Client: My target is a bacterial single-stranded DNA-binding protein: MSSLNKAQVIGRLGKDPELNKTDSGSSVVNFSVATAERYRTEEGKKGEVTDWHQIKVWGGLAENCNQYLSKGSLVYVEGKMKTNKWEDDKGTTRYSTHVKAETVEFLSPKETAATEQE

The starting minibinder is: GYSKKEREKMKQTVINLMDKYITNYKALERIAKRLGFENVQQLRKILSNIFYDEAQEKGIDLSKQEVYDLAKDFLVALKKKYEAKKAAANQ

Computed backbone of the complex, before any changes:
Amino acid sequence: MSSLNKAQVIGRLGKDPELNKTDSGSSVVNFSVATAERYRTEEGKKGEVTDWHQIKVWGGLAENCNQYLSKGSLVYVEGKMKTNKWEDDKGTTRYSTHVKAETVEFLSPKETAATEQE
Amino acid sequence: GYSKKEREKMKQTVINLMDKYITNYKALERIAKRLGFENVQQLRKILSNIFYDEAQEKGIDLSKQEVYDLAKDFLVALKKKYEAKKAAANQ
């Protein structure tokens, strides 16, 4: 059985990534990447929507993401879409979709808060 | 509405943004390949849209075509830097 599950995103980080460890000791980083799409309504009005893509990265790649990425960094991410399902405190079924990264390309050296402070 | 001097300053500001956020030409080559493109210039449209949006957010009133033209020149210059650095490392 074969299928295709592939996501490709180029965009900017909204905040610095934070490196975490799981209970089993695996490195993981989560960050969001913004993409923008411009559109026009049926009434002719211009609009813009920003989508925040949730990215999860594991292992050595997660450590590299934490080292090389910062708020505002431009990044290429490729991986698989993964959806988590759970029930909240009220019993409502909730879904959250992220990209499990398999490839991350760093387009610039580290972009630090010091650059923005100048 | 803008003078020639003001437009050149706006263009330089966008060039500076591109230089700030994209310094790794080899990464662009790998991205182009992963997207099924034959060369880095085929990323020009994607990159120009990204920097056009940032320019608009910063109040820089350049057209999409002007940013598209800047992206072309930017990629040429970045490739030259990469190739010069690569040649120096081989010598």

Where do they meet?

Consultant: The binder covers target strands bearing the hydrophobic L74 and Y76, plus the loop from F106 to P109. The target's R12, R38, E48, E78 and E105 add charge. Every structure and effect on binding here comes from computation, not measurement. Each variant is compared with the template, the best design so far.

Client: What do Y21V and L35G do in the binder?

Consultant: They are predicted to be severely damaging. In the template, Y21 in helix 1 rests against target R12, and L35 in helix 2 against target Y76. Both substitutions remove packing surface, and glycine may loosen the helix, but the variant has no reliable placement to inspect.

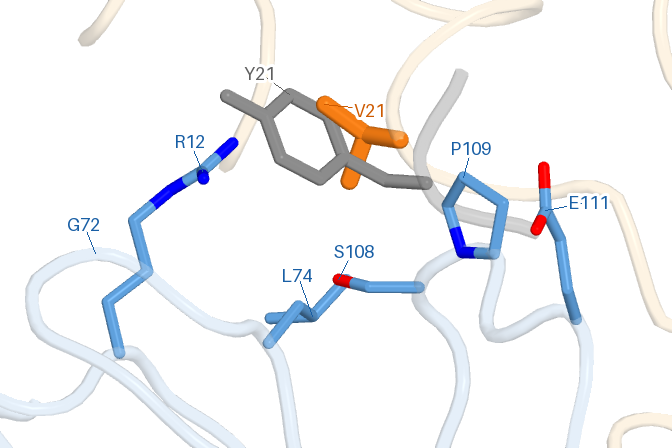
Y21V near target R12, L74 and S108, with the old side chain gray, the new one orange and target residues blue. These views use one predicted model apiece and draw its polar contacts as dashes; the text goes by what most predictions agree on, which may be fewer bonds.

Client: And K20E, R34K and D53E?

Consultant: This set is predicted to be damaging. Binder K34 still meets target Y76 and T103, but lacks arginine's salt bridge to E78 and hydrogen bonds to Q8 and T103, a plausible cost. Binder E53 keeps the salt bridge to target R38 but lies near the like-charged E48, while binder E20 gains a backbone hydrogen bond to target S108.

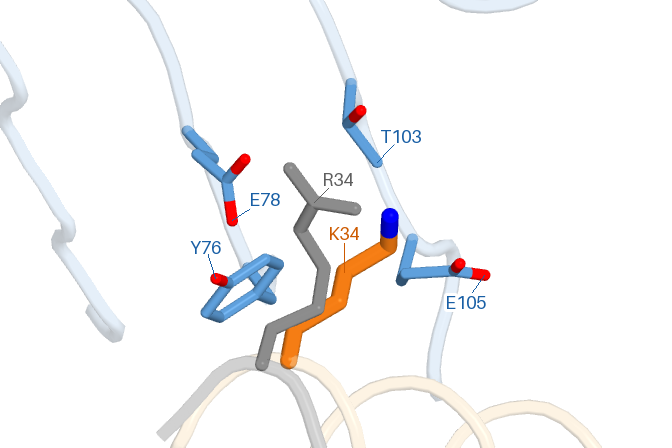
R34K beside target Y76, E78 and T103.

Client: What about Y21I, L28F and E54Y?

Consultant: Damaging, by prediction. Binder residue 21 trades target R12 and S108 for L74, and binder F28 meets target L107 as leucine does. In helix 3, Y54 lies against target R12 without glutamate's salt bridge. Lost polar contacts may matter, though no substitution is isolated.

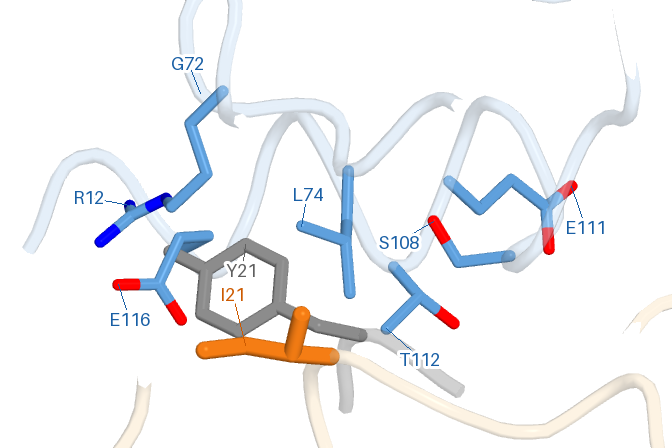
Y21I near target R12, L74 and S108.

Client: How do K20E and I31K fare?

Consultant: The predicted damage is large, and no trustworthy complex emerges. Binder K20 only grazes the target, whereas I31 in helix 2 nestles among target Y76, E105 and L107. Burying a charge there is the likelier problem.

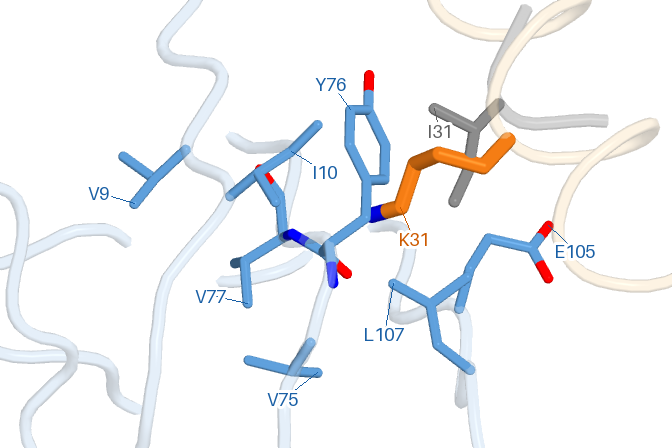
I31K overlaid on the template's pose, among target Y76, E105 and L107.

Client: What happens with I22V, R34K and L35Q?

Consultant: They are predicted to be very damaging, leaving the binding mode uncertain. The template's loop residue I22 touches target L74, while its R34 and L35 cover target Y76. Shorter or more polar side chains probably cover this patch less well.

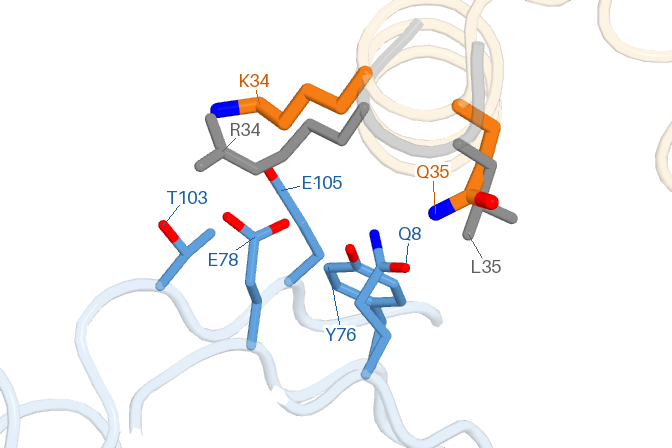
R34K and L35Q overlaid on the template's pose, near target Y76, E78 and T103.

Client: And A27Y with I50Q?

Consultant: That pair is expected to be highly damaging, with no dependable pose. In helix 2, A27 skims target E105, F106 and L107, so tyrosine may not fit. In helix 3, glutamine puts a polar group where I50 meets target L74.

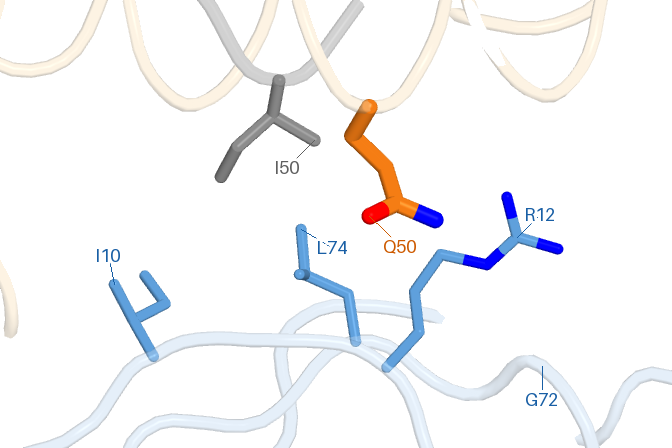
I50Q near target I10, R12 and L74.

Client: What of T23Q and E57H?

Consultant: These are predicted to be advantageous, and both enter the template. Q23 in the binder's loop keeps the backbone hydrogen bond to target L107 and contact with P109, adding S108. In helix 3, H57 hydrogen-bonds to target E48, replacing a glutamate that presumably repels it. Either substitution could supply the gain.

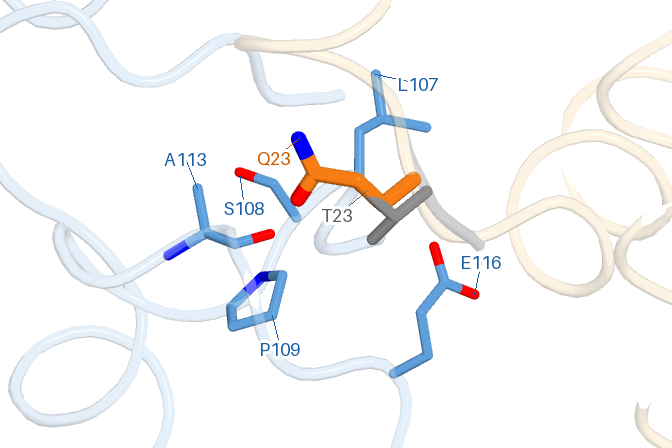
T23Q beside target L107, S108 and P109.

Client: How about N24R and F51K?

Consultant: Strongly damaging, according to the prediction. Binder R24 still contacts target F106 and L107, but loses asparagine's backbone pairing with L107. Binder K51 makes no lasting contact, whereas F51 covers target L74. Both the loop pairing and the hydrophobic cover may be needed.

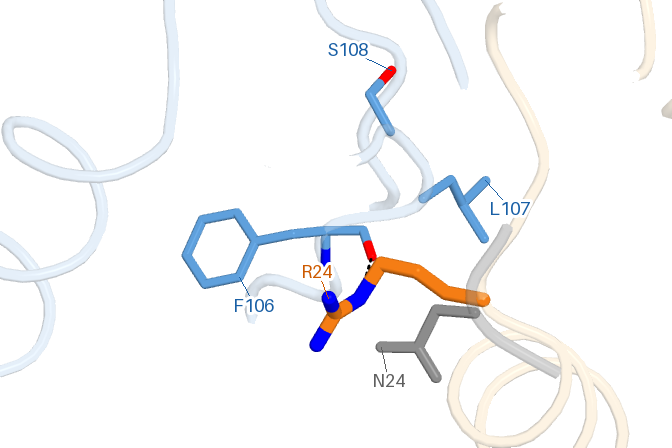
N24R beside target F106, L107 and S108.

Client: What do Y21D, Q23T and E54L give?

Consultant: A variant predicted to be advantageous, which becomes the template. Binder D21 forms a salt bridge with target R12, while binder L54 gives one up, so the arginine's acidic partner moves from helix 3 to helix 1, perhaps a better approach. The restored binder T23 keeps its backbone bond to target L107, which binder I22 now also touches. Binder H57 stays but loses its bond to target E48.

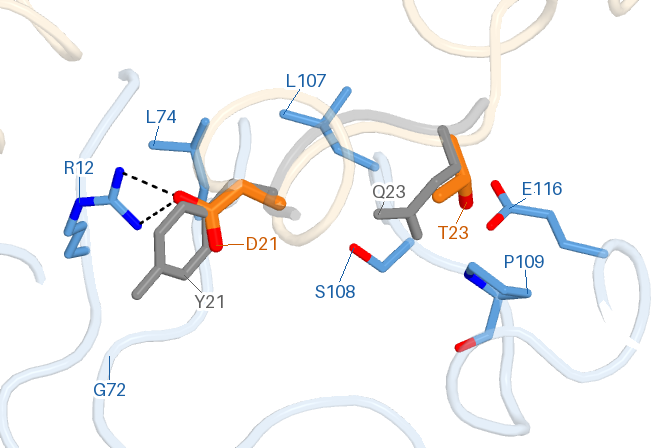
Q23T and Y21D near target R12, L107 and S108.

Client: And L28F with L35V?

Consultant: These are predicted to be heavily damaging. The two helix 2 positions lose hold of target L107 and Y76, respectively. The binder shifts, and its D21 parts from target R12. Leucine's shape may seat this helix better.

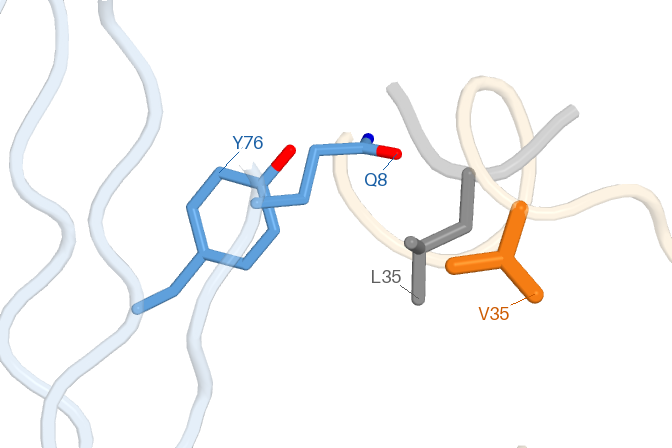
L35V near target Q8 and Y76.

Client: What about I22K and Y52R?

Consultant: Severely damaging is the prediction, with no credible placement. Lysine puts a charge where binder I22 contacts target L74 and L107. Binder Y52 lies against target R38, which could repel an arginine.

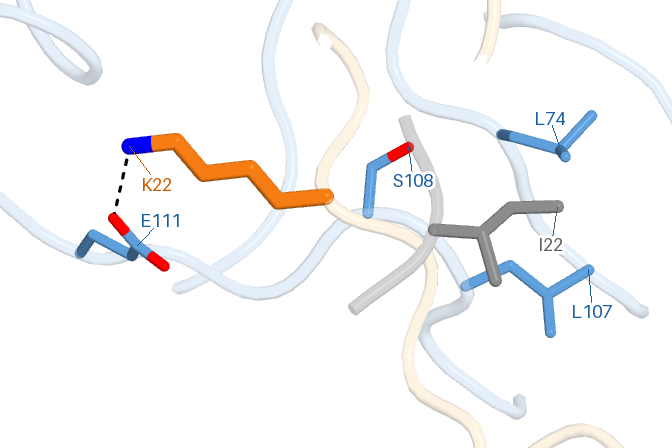
I22K near target L74, L107 and S108.

Client: How do F51I, D53N and K85E compare?

Consultant: They are computed to be very damaging, and the complex is unresolved. The binder gives up an aromatic ring against target L74 and a charge paired with target R38. Its K85, in helix 4, has no stable target contact, so contacts cannot explain any effect there.

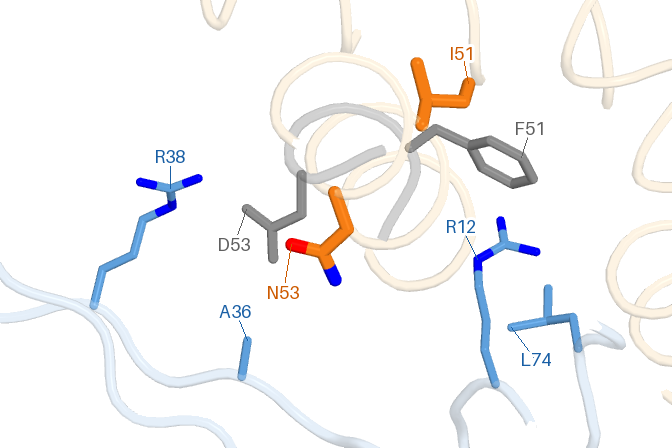
D53N and F51I overlaid on the template's pose, near target R12, R38 and L74.

Client: And A27L with I31V?

Consultant: The pair is predicted to be strongly damaging. Binder L27 presses against target E105 and L107, while binder V31 only brushes target I10 and Y76. The binder moves, breaking its D21 salt bridge and I22 packing. Redistributing bulk along helix 2 may unseat it.

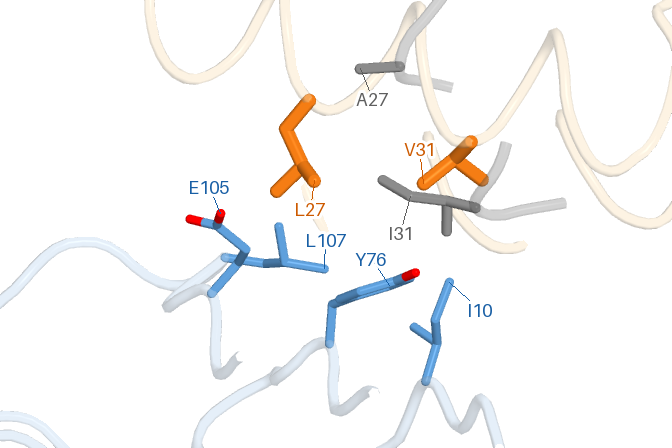
I31V and A27L near target Y76, E105 and L107, with the template overlaid on the variant's pose.

Client: What comes of I22W, R34F and Y52W?

Consultant: Major damage is predicted, without a convincing pose. Phenylalanine cannot reproduce binder R34's polar bonds to target E78 and T103. The tryptophans may also crowd target L74, L107 and R38.

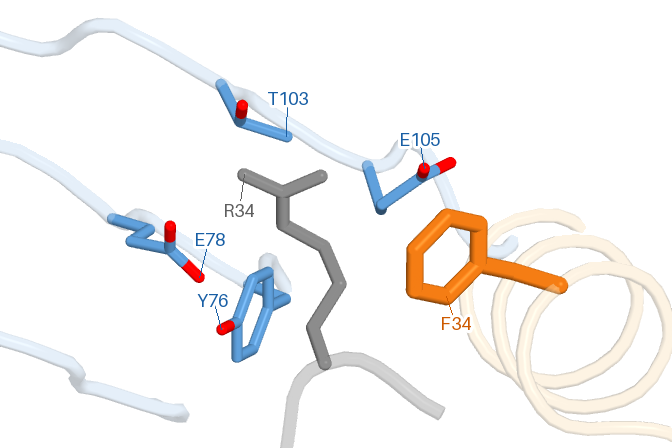
R34F overlaid on the template's pose, beside target Y76, E78 and T103.

Client: How about A27G, D53N and L54Y?

Consultant: Prediction marks them as highly damaging. Binder N53 loses the salt bridge to target R38, while binder G27 and Y54 remain marginal contacts. The pose changes, and binder N24 loses its backbone pairing with target L107. The missing charge or a more flexible helix 2 could be responsible.

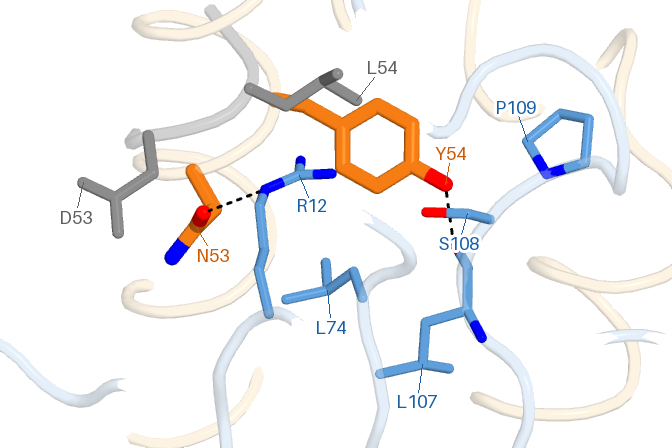
D53N and L54Y near target R12 and L74, with the template overlaid on the variant's pose.

Client: And I22V, L35V and I46M?

Consultant: They are predicted to be damaging. Binder V35 retains target Y76 and binder M46 gains packing against target I10. However, the shorter V22 scarcely reaches target L74 and L107, and binder F51 also leaves L74. Thinner cover there probably outweighs the new contact.

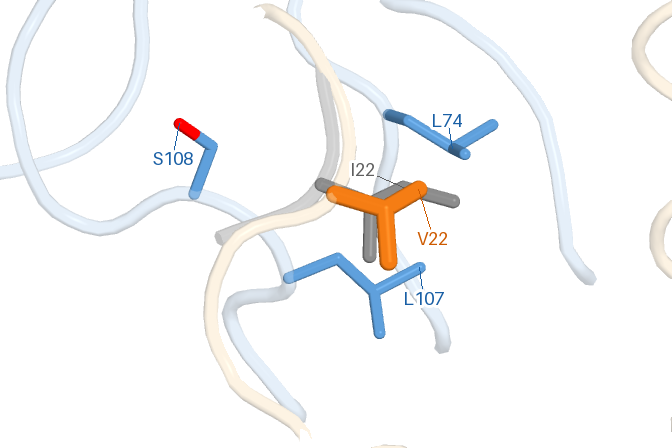
I22V near target L74, L107 and S108.

Client: Which design comes out best?

Consultant: The predictions favor the template carrying Y21D, E54L and E57H relative to the start: GYSKKEREKMKQTVINLMDKDITNYKALERIAKRLGFENVQQLRKILSNIFYDLAQHKGIDLSKQEVYDLAKDFLVALKKKYEAKKAAANQ

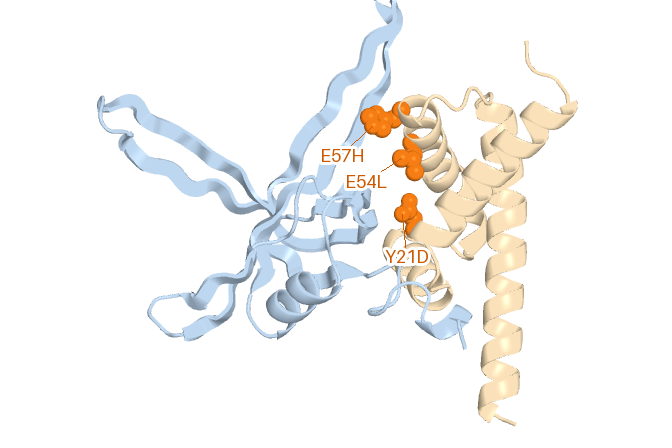
The final complex, with the target pale blue, the binder pale orange and side chains that differ from the start as orange spheres.

Client: So what does this target want from a binder?

Consultant: The predictions favor closely fitted hydrophobic side chains over target L74, Y76 and L107, supplied by binder I22, L28, I31, L35, I50 and F51. Alongside, binder T23 and N24 pair with the backbone of target L107. Complementary charges surround this core: binder D21 with target R12, D53 with target R38, R30 with target E105, and R34 with target E78.

They disfavor shrinking the core residues or making them polar, adding bulk at binder positions 22 or 27, replacing R34, and neutralizing D53. Because the substitutions come in groups, each of these preferences remains an inference.